User: The target is Splicing factor Cactin C-terminal domain-containing protein, from Pentapetalae.

Target sequence: MEEGDAVFGSSAEVNLDPEVYWWHDKYRPRKPNYFNRVHTVYVWNKYNQTHYDRDNPPPELVQGYKFHIFYPDLIDKIKAPVFTIEKDGTSAETCVIRFHAGPPYQDIAFRIVNKEWEYSHKKGFNCTFERGILNLYFNFKRHHYRR

Starting minibinder: ERERMERQLQEIQKQVEEVNRRNGRPNRRLQNLFAHLTALYVMSVTNPKARKKFERAARKLKAYIRSQ

Advisor: Every structure and outcome here is a computed prediction, not an assay measurement.

User: In the binder's first helix, Asn20 hydrogen-bonds to the backbone of target Ile78. What does N20E do?

Advisor: The mutant ranks lower than its parent, the starting design, and cannot be placed reliably on the target. Glutamate is longer, charged and unable to donate a hydrogen bond, and any of these differences could matter.

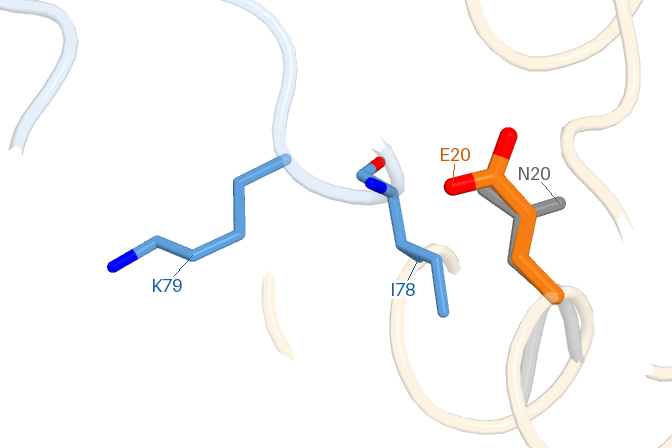
N20E near target Ile78 and Lys79, with the old side chain gray, the new one orange and target residues blue. The close-ups each come from a single predicted structure, whose polar contacts are dashed; the text counts only contacts that most of the models share.

User: Binder loop residue Pro26 rests against target Lys77 and Ile78, and His36, in the second helix, against target Phe125. What about P26G with H36Y?

Advisor: Computed binding goes down, and the binder's position becomes uncertain. Glycine may loosen the loop or tyrosine may crowd the interface, but their effects can't be separated.

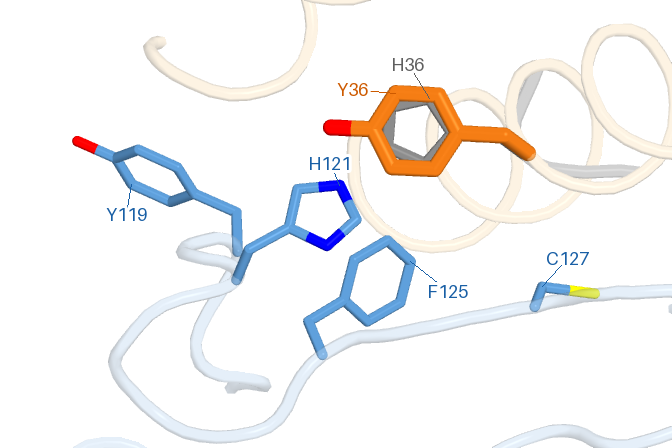
H36Y near target Tyr119, His121, Phe125 and Cys127.

User: Ala50, in the binder's third helix, has no consistent target contact. How does A50I fare?

Advisor: It ranks about level with the parent and isn't kept. Isoleucine reaches target Tyr119, but that extra nonpolar contact apparently adds little.

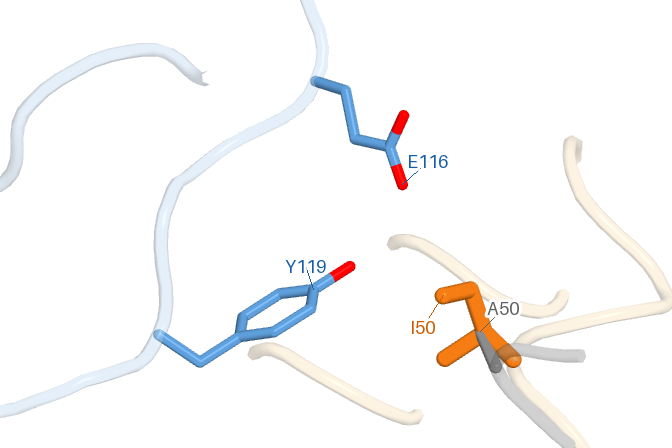
A50I near target Glu116 and Tyr119.

User: Lys53, in the same helix, lies against target Tyr119. What happens with K53A?

Advisor: Computed binding is essentially unchanged, and the parent stays. Alanine gives up the contact, which suggests that it contributes little here.

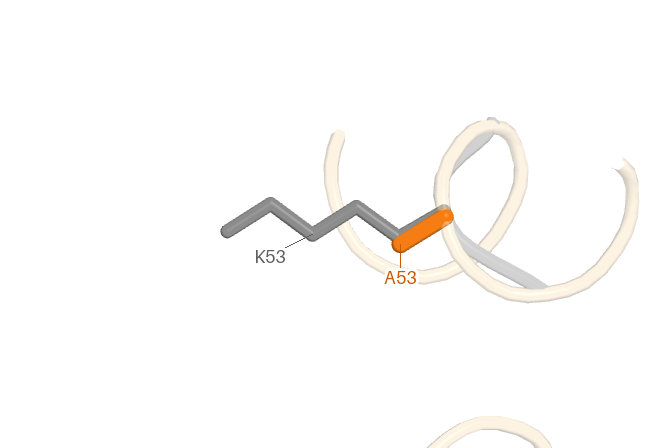
K53A, with no target residue close enough to draw.

User: The binder's first-helix Arg21 touches target Ile78, and its second-helix Ala35 touches target Cys127. What if R21A and A35K come together?

Advisor: The calculation disfavors the pair and finds no dependable arrangement. Shortening the arginine could cost packing, while lysine could be too large for the alanine's space. Either may be responsible.

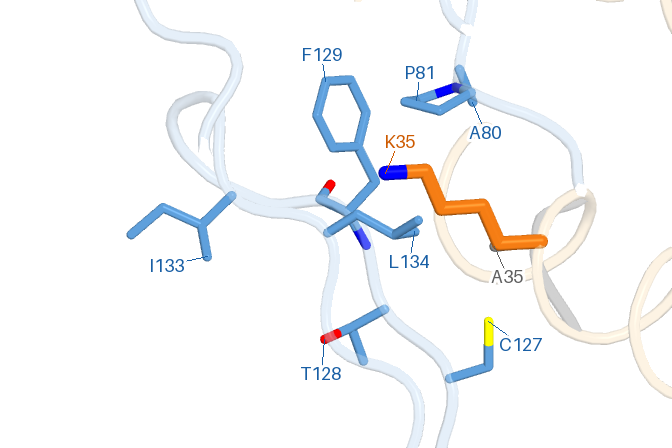
A35K near target Ala80, Pro81, Cys127, Thr128 and Phe129.

User: Ala39, in the binder's second helix, sits against target Phe125. And A39F?

Advisor: That mutant ranks lower, with no trustworthy model of the complex. Aromatic rings can pack well together, but this helix probably lies too close to the target to admit one here.

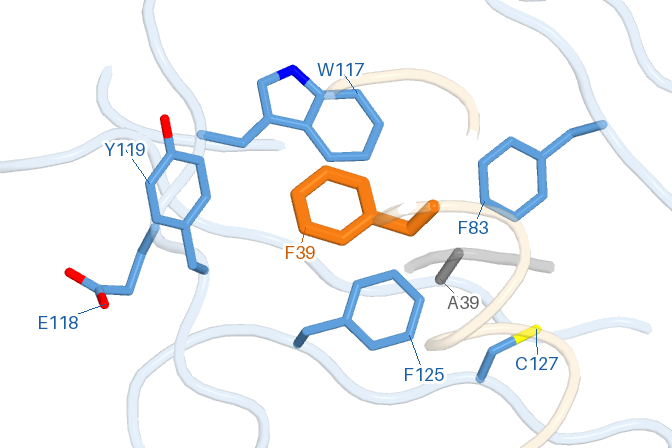
A39F near target Phe83, Trp117, Tyr119, Phe125 and Cys127.

User: What about N20D, replacing the asparagine that bonds to target Ile78's backbone?

Advisor: The calculation has no real preference, so the parent stays. Aspartate only grazes Ile78, and other contacts rearrange: binder Asn32 gains a bond to target Cys127's backbone, while binder Met43 leaves target Trp117. These shifts may offset the missing bond. Negative charge alone evidently doesn't explain the glutamate result.

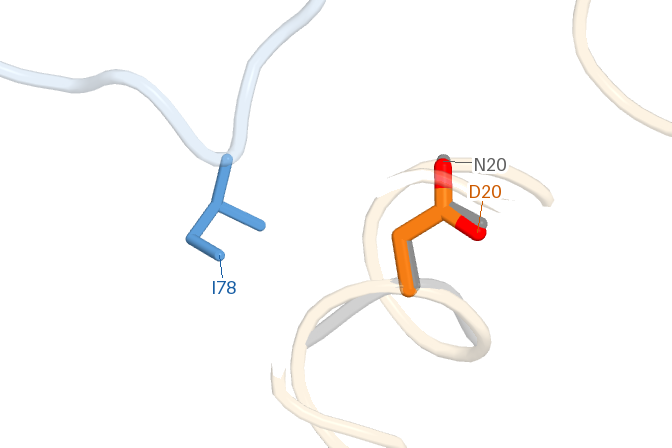
N20D beside target Ile78.

User: And N20Q, at that same contact with the target backbone?

Advisor: Computed binding goes up sharply, and this mutant becomes the parent. Glutamine keeps the hydrogen bond and also packs against target Ile78. It probably benefits from combining extra reach with an amide donor, which neither acid has. Binder Ala35 and Ala39 also gain contacts with target Thr128 and Cys127, respectively.

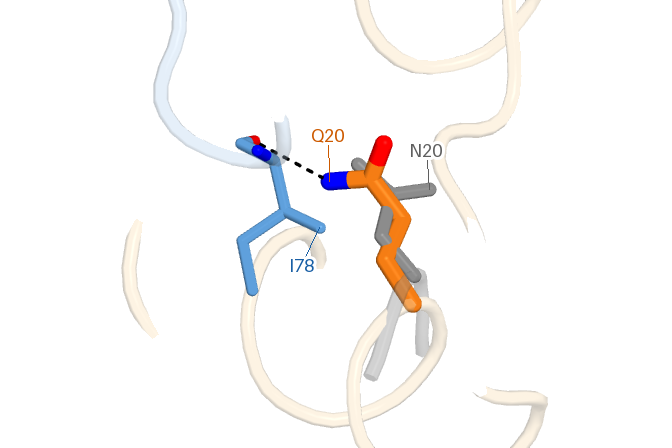
N20Q beside target Ile78.

User: Gln13, in the binder's first helix, just brushes target Val82. What does Q13R do?

Advisor: It ranks below the new parent. Arginine only skims target Ala80 and Val82, so the contacts don't explain the drop.

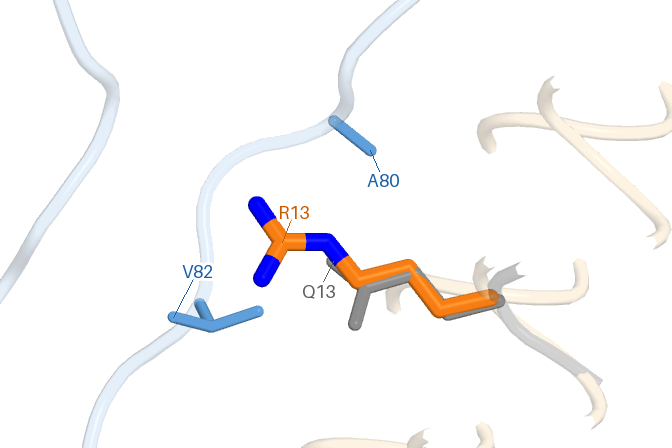
Q13R near target Ala80 and Val82.

User: How about Q13L, at that same light contact with target Val82?

Advisor: The calculation strongly disfavors it, and the placement is unreliable. Leucine might seem a natural partner for valine, yet glutamine outranks both replacements, for reasons its slight contact doesn't reveal.

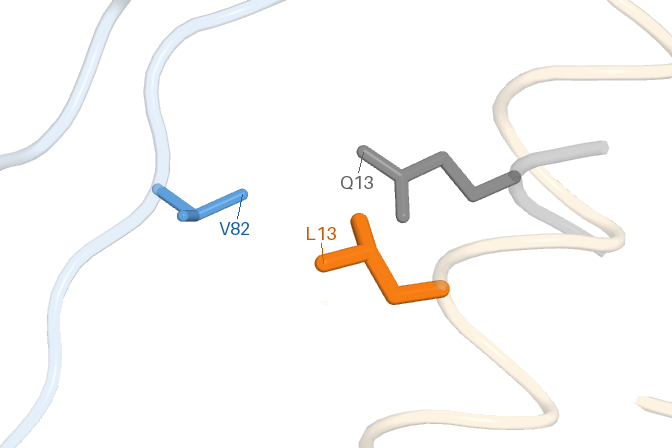
Q13L near target Val82.

User: The binder's second-helix Gln31 bonds to the backbone of target Lys77 and Ile78 and touches target Ala80 and Phe129. Binder Lys53 still meets target Tyr119. What about Q31H with K53R?

Advisor: Computed binding falls steeply, with no convincing bound structure. A rigid histidine ring may be unable to reproduce glutamine's backbone bonds. Position 53 tolerated alanine earlier, which points toward Q31H, though arginine could bring its own problem.

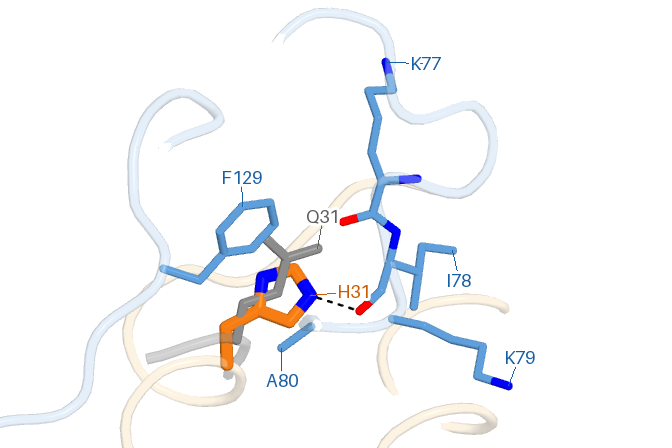
Q31H near target Lys77, Ile78, Lys79, Ala80 and Phe129.

User: Binder Arg21 now forms a salt bridge with target Asp76 and lies against Ile78, close to the like-charged Lys79. Third-helix binder Lys49 touches target Tyr119, near the target's Lys141. What do R21Q and K49R do?

Advisor: Together they rank far lower, and the model cannot settle on a placement. Neutral glutamine can't form the salt bridge, a plausible cause, but K49R may contribute too.

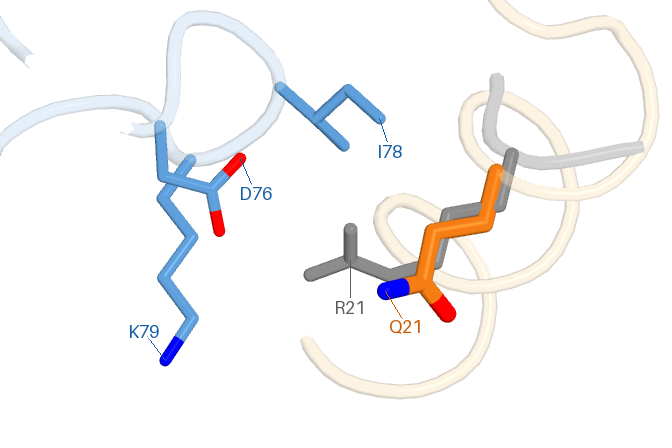
R21Q near target Asp76, Ile78 and Lys79.

User: Val42, in the binder's second helix, nestles against target Phe83, Ile85 and Trp117. What happens with V42A?

Advisor: Computed binding drops a long way. Alanine retains only the Ile85 contact, probably leaving this hydrophobic patch underfilled.

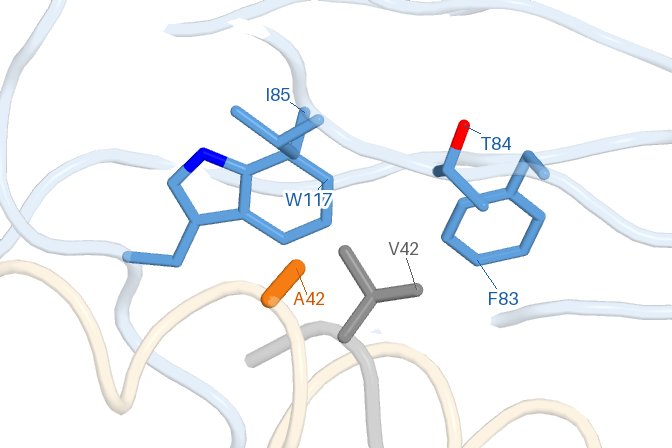
V42A near target Phe83, Thr84, Ile85 and Trp117.

User: And V42Y, against those same three target residues?

Advisor: It is heavily disfavored by the calculation. Tyrosine meets target Thr84 and Ile85 but loses both aromatic partners. The binder shifts, and its Gln31 loses the bond to target Lys77. The site seems to need an intermediate size, between alanine and tyrosine.

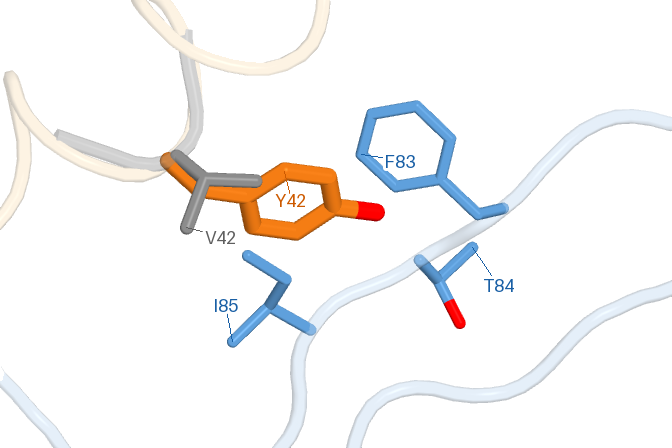
V42Y near target Phe83, Thr84 and Ile85.

User: What does R21D do to the arginine that pairs with target Asp76 and touches Ile78?

Advisor: The mutant ranks far below the parent and has no reliable position on the target. Aspartate could complement target Lys79, but it gives up the salt bridge and probably repels Asp76. A need for a long, positive side chain would fit all three replacements tried here.

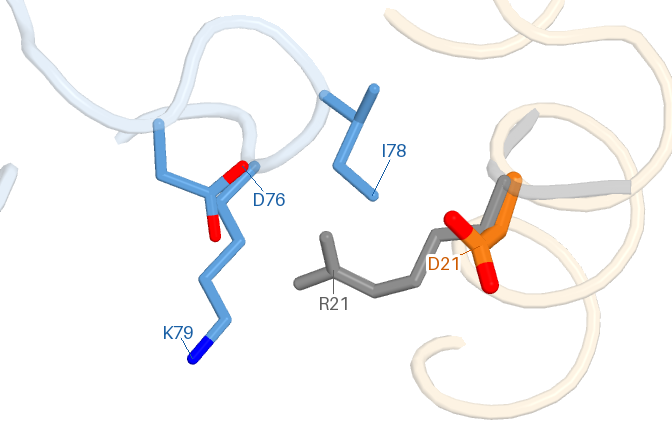
R21D near target Asp76, Ile78 and Lys79.

User: Binder His36 touches target Phe125, and Asn47, in the loop after the binder's second helix, touches target Glu116. What about H36Q with N47Q?

Advisor: The calculation favors the pair, making this the parent. Gln36 contacts target Cys127 instead. Gln47 packs against target Glu116 and Trp117 and bonds to Trp117's backbone, while binder Lys53 gains a bond to target Tyr119's backbone. Longer reach at position 47 may help, but this mutant alone can't assign credit.

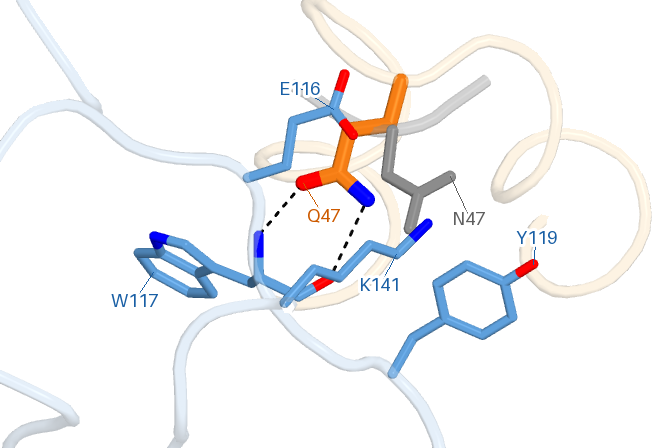
N47Q near target Glu116, Trp117, Tyr119 and Lys141.

User: With binder Gln36 against target Cys127, what does the reversal Q36H do?

Advisor: The ranking hardly moves, so Gln36 stays. Histidine returns to target Phe125. Since either residue serves, the preceding gain most likely comes from N47Q.

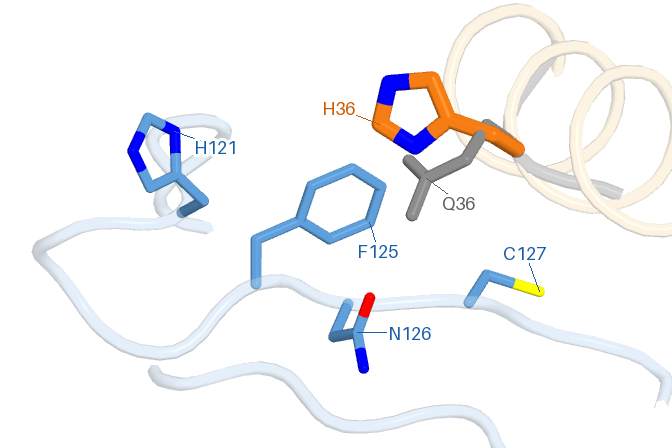
Q36H near target His121, Phe125, Asn126 and Cys127.

User: Thr46, at the end of the binder's second helix, makes only glancing contact with target Glu116. How does T46M fare?

Advisor: Computed binding goes up, and the mutation is carried forward. Methionine reaches target Ile85 and Trp117, so its flexible, nonpolar chain probably extends the packing around binder Val42. Binder Arg2 also gains a bond to target Ile85's backbone.

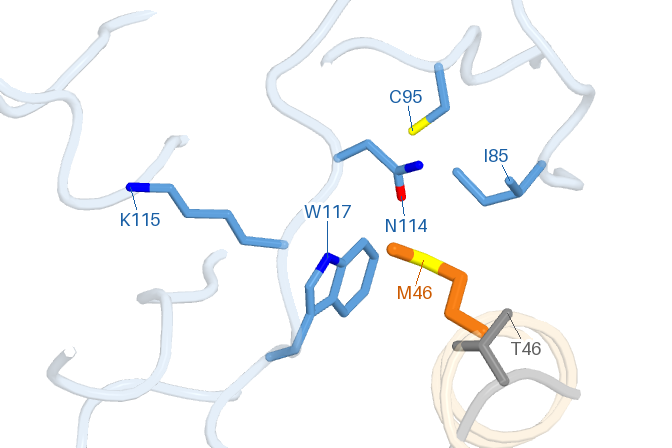
T46M near target Ile85, Cys95, Asn114, Lys115 and Trp117.

User: Binder Gln31 bonds to the backbone of target Lys77 and Ile78 and touches Ala80 and Phe129. In the same helix, Met43 lies against target Trp117, Tyr119 and Phe125. What about Q31N with M43L?

Advisor: This mutant ranks lower and isn't kept. Leucine retains all three aromatic partners, whereas asparagine keeps only target Phe129 and loses both backbone bonds. The shorter amide is the likelier cause, though neither mutation appears alone.

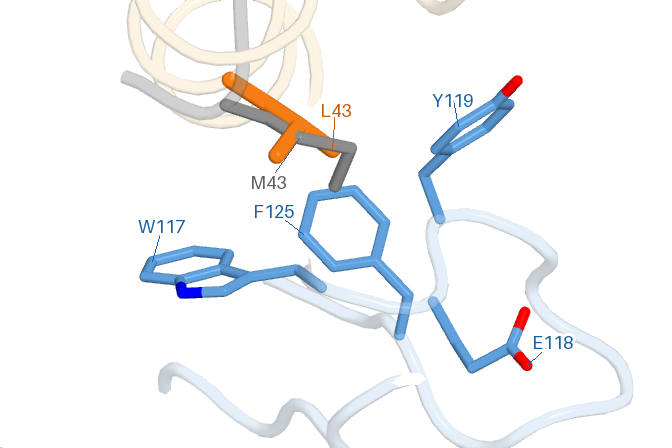
M43L near target Trp117, Glu118, Tyr119 and Phe125.

User: Which design is best overall?

Advisor: The one carrying N20Q, H36Q, T46M and N47Q. It ranks far above the start, and its interface is predicted with confidence.

Final sequence: ERERMERQLQEIQKQVEEVQRRNGRPNRRLQNLFAQLTALYVMSVMQPKARKKFERAARKLKAYIRSQ

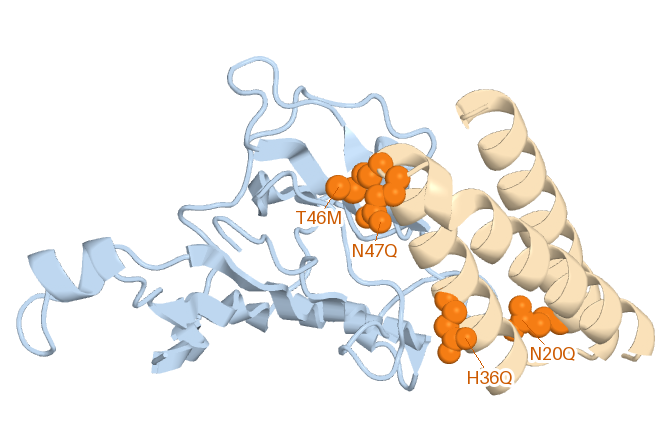
The final complex, with the target pale blue, the binder pale orange and side chains that differ from the start as orange spheres.

User: What does this target want from a binder?

Advisor: The predictions favor a closely fitting nonpolar face on the second helix, flanked by polar anchors. Binder Val42 supplies a medium-sized side chain against target Phe83, Ile85 and Trp117, and Met46 extends that packing. Met43 covers target Trp117, Tyr119 and Phe125. Small residues appear to suit binder positions 39 and, less certainly, 35, both near target Cys127.

For anchors, the predictions favor glutamines long enough to reach the target's backbone: binder Gln20 to Ile78, and probably Gln31 to Lys77 and Ile78 and Gln47 to Trp117. They also favor binder Arg21 opposite target Asp76, and keeping Gln13 despite its slight contact. Binder position 36 accepts histidine or glutamine, and the single changes at 50 and 53 make little difference.

The calculations argue against an aromatic ring at binder position 39 or 42, alanine at 42, glutamate at 20, aspartate at 21, and arginine or leucine at 13.